Biochemist: What is the target, and what are the starting sequences meant to recognize?

Structural biologist: It is a MaoC-like domain-containing protein from Bacillus, possibly just one domain of it. The binder is an antibody Fv.

Biochemist: Here is the target: MKTIEFIISEADIEAFAHVSGDFNPVHLDQEYAKVHGFPNRISHGLLTMGKVWSVLSSHFLKPNDLPYSYEMKFIAPVFVGDTVTLSINHVGDKWTIKGVCAKKPIINATILIKQ

And the starting heavy (HC) and light (LC) variable domains: VH: EVQLQQSGPELVKPGASVKMSCKASGYTLTSNVMHWVKQKPGQGLEWIGYINFRIGAAKYNEKFKGKATLTSDKSSSTAYMELSSLTSEDSAVYYCARGWHARYWGQGTLVTVSA VL: DIVMTQSPATLSVTPGDRVSLSCRASQSIGDGLHWYRQKSHESPRLLIKYASRLESGIPSRFSGSGSGSDFTLSINSVEPEDVGVYYCQNLYSPPFTFGSGTKLEIK

Where is the site?

Structural biologist: Numbering each chain sequentially, it spans target E10, A11, E14, A15, H18, P25, L28, E31, Y32, V35 and H36 in helices, plus F23 and D29 in loops. All structures and binding changes here are predicted, not measured. Each variant is compared with the current lead, initially the starting design.

Biochemist: HC Y50 hydrogen-bonds to target H18 and rests against F23, while LC Y92 grazes F23 and N24. How do you rate HC Y50D/LC Y92L?

Structural biologist: Very harmful, the prediction says. No reliable bound structure emerges. Losing a ring beside target F23 could explain it, but either substitution may be responsible.

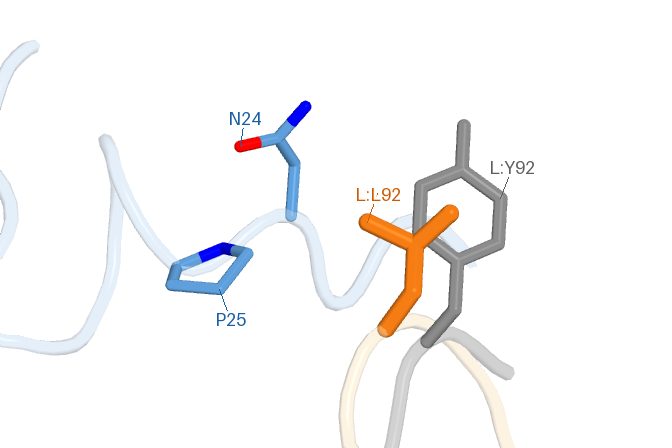
LC Y92L near target N24 and P25, with the old side chain gray, the new one orange and target residues blue. Only one of the repeated predictions is pictured each time, with dashes for its possible hydrogen bonds; the text goes by what most predictions agree on, which may be fewer bonds.

Biochemist: LC D31 hydrogen-bonds to and leans on target Y32, and LC F96 contacts F23. Does LC D31N/F96Y weaken the interaction?

Structural biologist: Yes, the predicted weakening is large, with no dependable pose. The added hydroxyl might crowd target F23, though the lost charge could also matter.

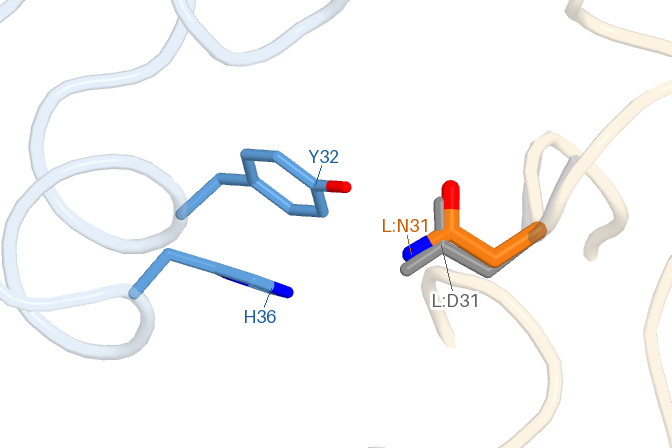
LC D31N near target Y32 and H36, overlaid on the earlier pose.

Biochemist: HC N52 brushes target E14, and LC R53 lies against V35. Would I regret ordering HC N52R/LC R53L?

Structural biologist: Probably; predicted binding gets far worse. The antibody has no convincing placement. Arginine may be too long at HC 52, but the substitutions cannot be separated.

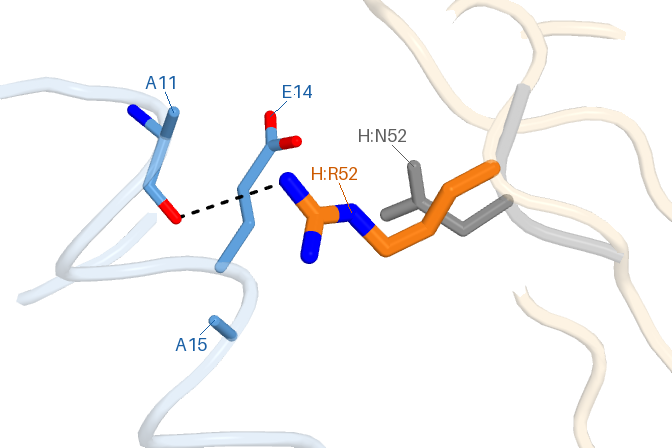
HC N52R near target A11, E14 and A15.

Biochemist: LC Y50, in CDR-L2, contacts target P25 and Y32 and hydrogen-bonds to D29. Does binding rise with HC Y50D/LC Y50F, which also replaces the ring by H18 and F23?

Structural biologist: No, it is predicted to fall steeply, again without a trustworthy pose. HC Y50D recurs, and aspartate seems a poor partner for aromatic surface.

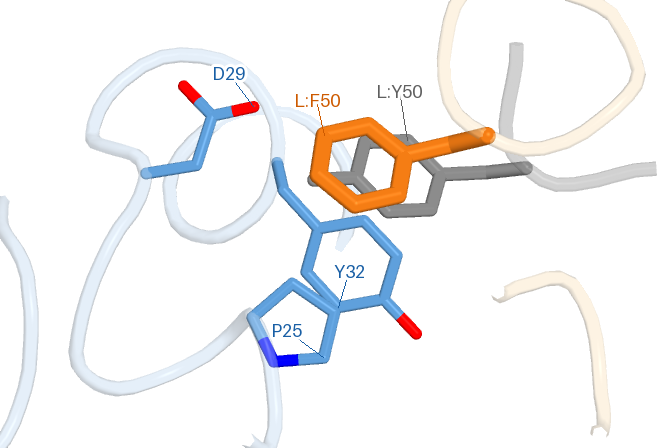
LC Y50F near target P25, D29 and Y32.

Biochemist: HC I55 sits against target A15. What would you anticipate from HC I55L/LC Y50F, removing that same hydroxyl from beside D29?

Structural biologist: Essentially no predicted change. Leucine still covers target A15, and phenylalanine meets P25, D29 and Y32 without the hydrogen bond. HC R54 loses its salt bridges to E10 and E14, while the HC N32 backbone bonds to E14. The LC hydroxyl looks dispensable, deepening suspicion of HC Y50D.

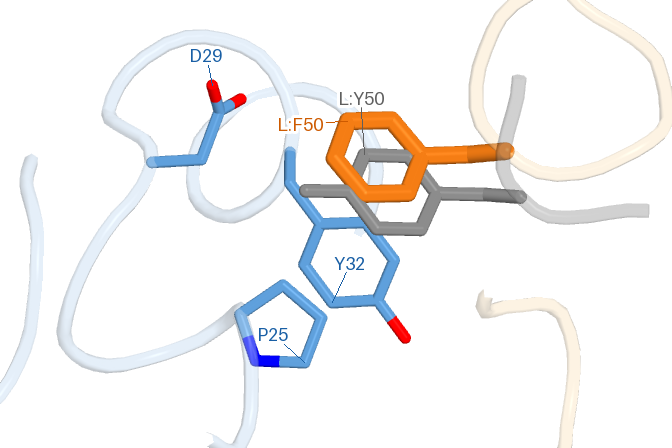
LC Y50F beside target P25, D29 and Y32.

Biochemist: HC K59 lies along target H18, and HC R103 forms a salt bridge with E31. Is binding preserved in HC K59N/R103N?

Structural biologist: Yes, essentially preserved in the model. HC N59 only skims H18, and HC N103 has no lasting contact. New hydrogen bonds, from HC N32 to target E10 and HC W100 to the L28 backbone, may compensate.

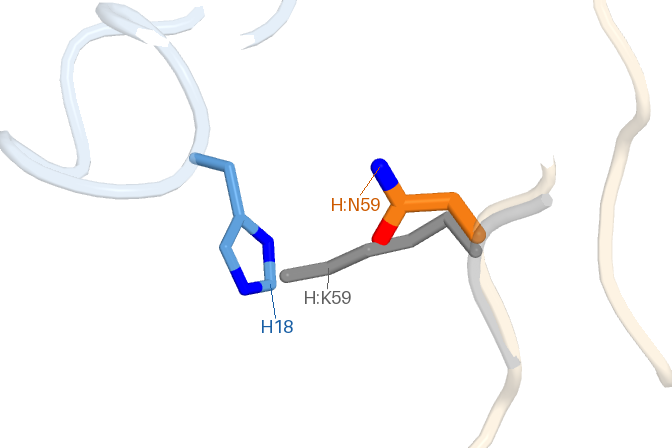
HC K59N near target H18, with the old binder overlaid on the new pose.

Biochemist: Rate HC R103E/LC D31P, which changes the partners of target E31 and Y32.

Structural biologist: Most likely neutral, as computed. HC E103 loses the salt bridge, while proline touches Y32 without hydrogen bonding. The pose shifts: HC R54 and LC K49 lose their salt bridges, but LC R53 gains one with target D29, and HC S31 and N32 bond to E14, perhaps balancing things.

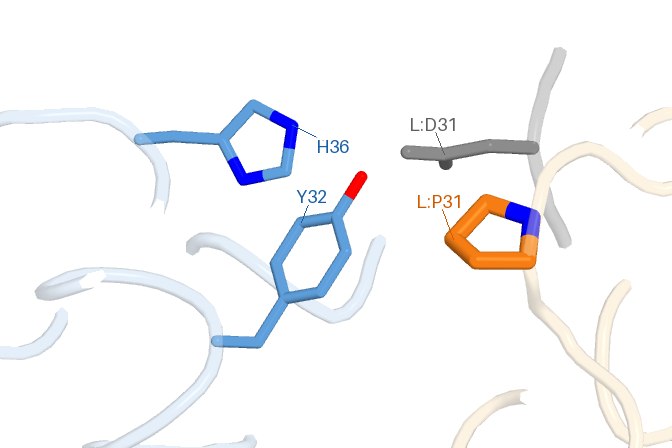
LC D31P near target Y32 and H36.

Biochemist: Does HC R103E alone, reversing the charge paired with target E31, weaken the interaction?

Structural biologist: No, the modelled interaction is essentially unaffected. Glutamate makes no persistent contact, so that salt bridge seems to contribute little.

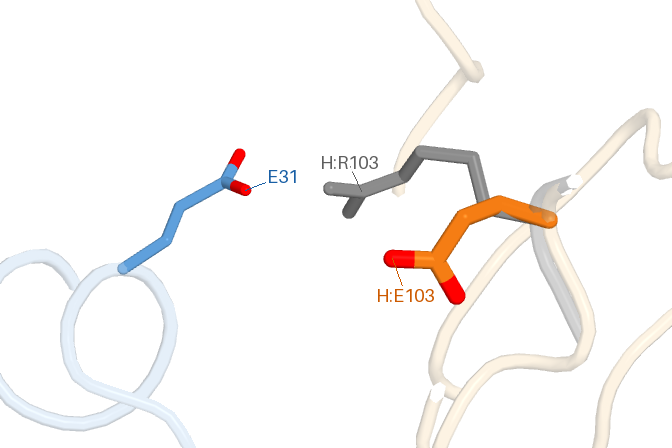
HC R103E near target E31.

Biochemist: LC P94, in CDR-L3, presses on target F23. Would I regret ordering LC P94A?

Structural biologist: No, predicted binding improves, making this the current lead. Alanine hardly reaches F23, but HC K59 gains a hydrogen bond to the target H18 backbone and LC R53 now contacts E31. A smaller residue may let the surrounding interface settle.

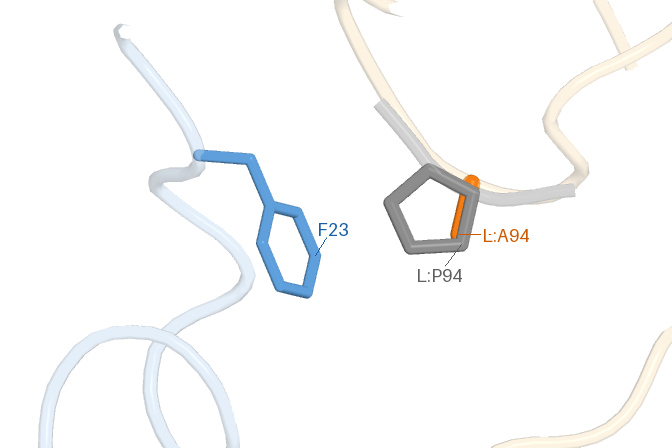
LC P94A near target F23.

Biochemist: HC G56 has no stable target contact, and HC R103 still pairs with E31. Does binding rise with HC G56D/R103E?

Structural biologist: No, the prediction stays flat. Neither acidic side chain engages the target, which probably explains their tolerance near an acidic site.

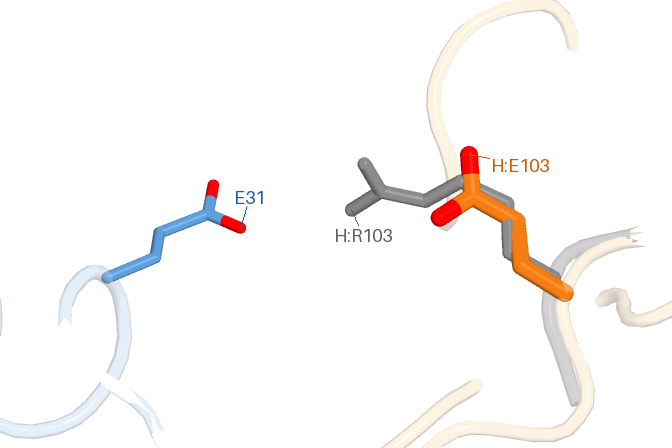
HC R103E beside target E31.

Biochemist: LC D31 bonds to and leans on target Y32, and LC A94 grazes F23. What do you anticipate from LC D31Q/A94I?

Structural biologist: A predicted decline. Glutamine keeps only the hydrogen bond, while isoleucine fits against F23. Contacts around target E14 rearrange, and HC R54 releases E10. Bulk at LC 94 may displace the antibody, though glutamine could share the blame.

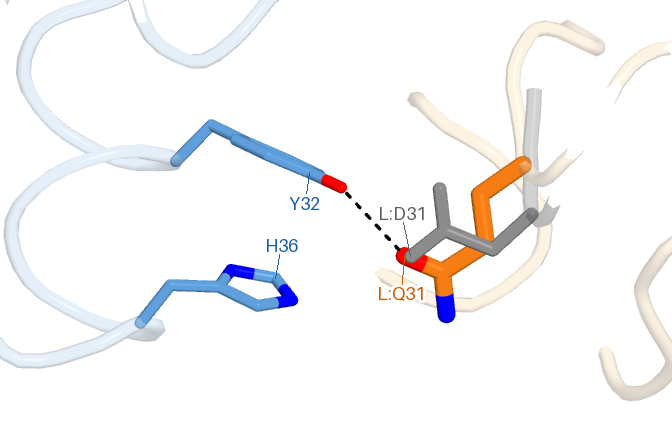
LC D31Q near target Y32 and H36.

Biochemist: Is binding preserved with LC A94M alone, at that light contact with target F23?

Structural biologist: No, it is greatly reduced in the prediction, and no credible complex forms. Together with the alanine, proline and isoleucine results, this suggests little room beside F23.

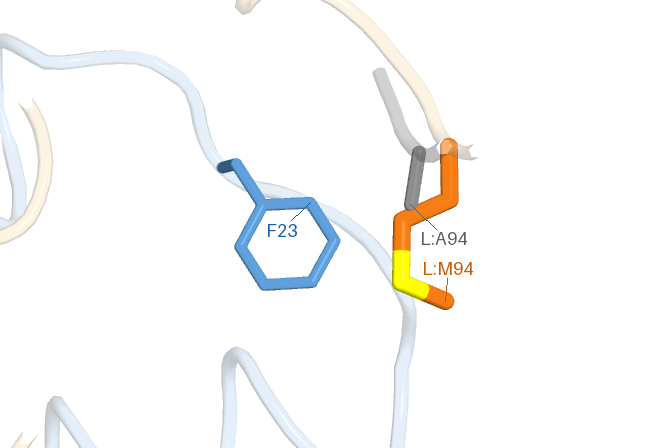
LC A94M near target F23.

Biochemist: Rate LC D31N/Y50L. Both old residues touch target Y32, and the tyrosine also meets P25 and D29.

Structural biologist: Most likely very harmful, by the calculation. The pose is unresolved. Leucine lacks the flat ring that phenylalanine retained, but LC D31N also appeared in an earlier steep decline.

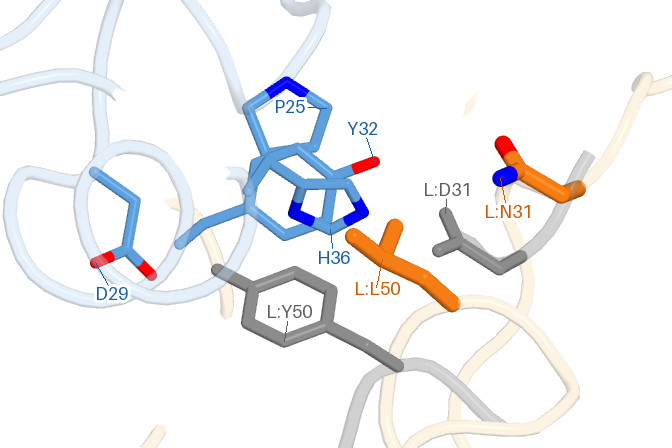
LC D31N/Y50L near target P25, D29, Y32 and H36.

Biochemist: In the current lead, HC I55 touches target E14, A15 and H18, and LC Y50 covers P25, D29 and Y32. Does HC I55V/LC Y50L weaken the interaction?

Structural biologist: Yes, predicted binding drops sharply, without a dependable pose. LC Y50L is the shared substitution, suggesting this patch needs an aromatic ring, though it never appears alone.

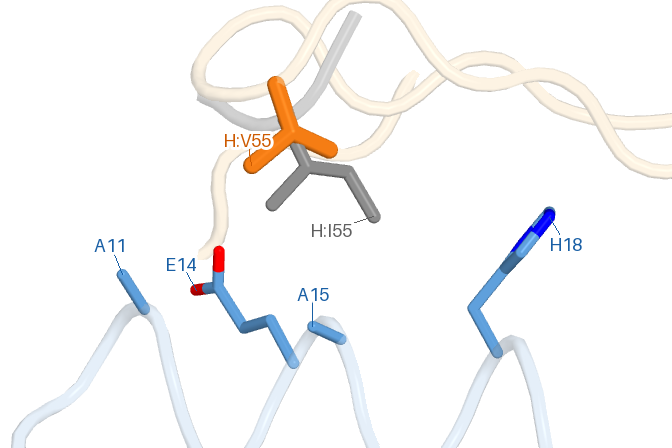
HC I55V near target A11, E14, A15 and H18, overlaid on the earlier pose.

Biochemist: HC N32 brushes target E14, while HC R54 contacts A11 and forms salt bridges with E10 and E14. Would I regret ordering HC N32L/R54Y?

Structural biologist: Probably; predicted binding gets worse. Leucine still only brushes E14, and tyrosine retains just A11. HC K59 loses its backbone bond, and LC R53 releases target E31. Earlier variants tolerated losing the HC R54 bridges, but gained hydrogen bonds from HC N32, so removing both polar residues may be the problem.

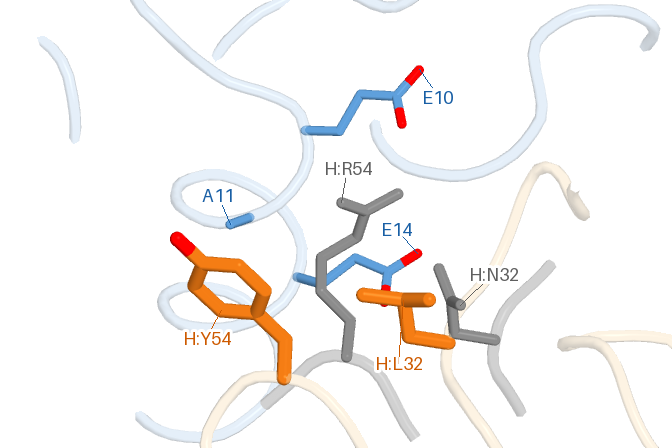
HC N32L/R54Y near target E10, A11 and E14.

Biochemist: HC N52 now hydrogen-bonds to target E14, and HC H101, in CDR-H3, only skims D29. Does binding rise with HC N52L/H101K?

Structural biologist: Yes, it is predicted to rise, and this becomes the current lead. Leucine nestles against E14 and H18, and lysine forms salt bridges with D29 and E31, although HC I55 leaves H18. Nonpolar contact and a full positive charge between two carboxylates could each help.

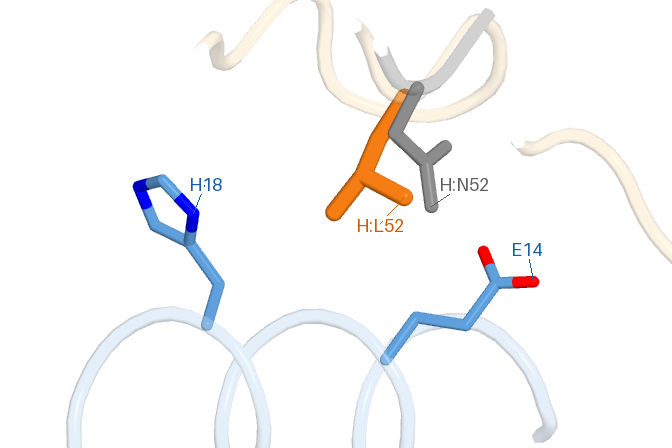
HC N52L near target E14 and H18.

Biochemist: Neither HC L29 nor LC G32 holds a target contact. What do you anticipate from HC L29S/LC G32V?

Structural biologist: A predicted improvement, so both carry forward. Valine reaches target P25, plausibly filling space that glycine left empty. Serine makes no lasting contact, so the interface cannot explain any part it plays.

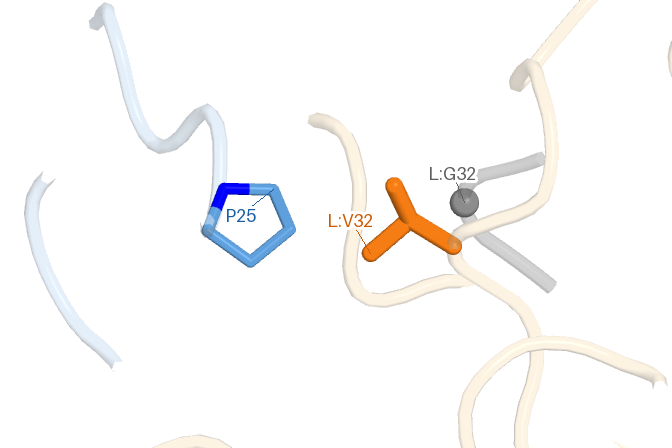
LC G32V near target P25.

Biochemist: Which design is best overall?

Structural biologist: That one, carrying HC L29S/N52L/H101K and LC G32V/P94A. Its predicted binding is far better than the starting design's, with moderate confidence in the interface.

Its sequence is: VH: EVQLQQSGPELVKPGASVKMSCKASGYTSTSNVMHWVKQKPGQGLEWIGYILFRIGAAKYNEKFKGKATLTSDKSSSTAYMELSSLTSEDSAVYYCARGWKARYWGQGTLVTVSA VL: DIVMTQSPATLSVTPGDRVSLSCRASQSIGDVLHWYRQKSHESPRLLIKYASRLESGIPSRFSGSGSGSDFTLSINSVEPEDVGVYYCQNLYSAPFTFGSGTKLEIK

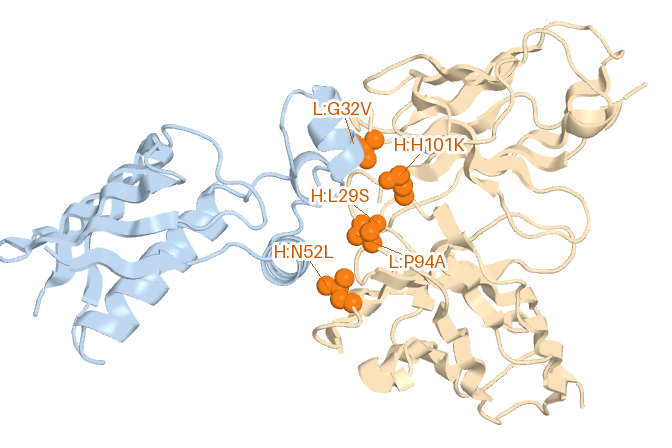
The final complex, with the target pale blue, the binder pale orange and side chains differing from the start as orange spheres.

Biochemist: What does this target want from a binder?

Structural biologist: The predictions favor aromatic cover: HC Y50 over target H18 and F23, HC W100 over F23 and L28, LC F96 against F23, and tyrosine or phenylalanine at LC 50 over P25 and Y32. They favor a small residue at LC 94, leucine at HC 52, valine at LC 32 and lysine at HC 101 between target D29 and E31, although those last three arrived in paired substitutions. Target E14 suits hydrogen-bonding partners such as HC S31 and N32, whereas the HC R103 salt bridge appears optional.

They argue against bulk at LC 94 and, less directly, against losing either ring at position 50 or making both HC 32 and 54 hydrophobic. LC D31N and F96Y, and HC N52R with LC R53L, also warrant caution, though none is isolated.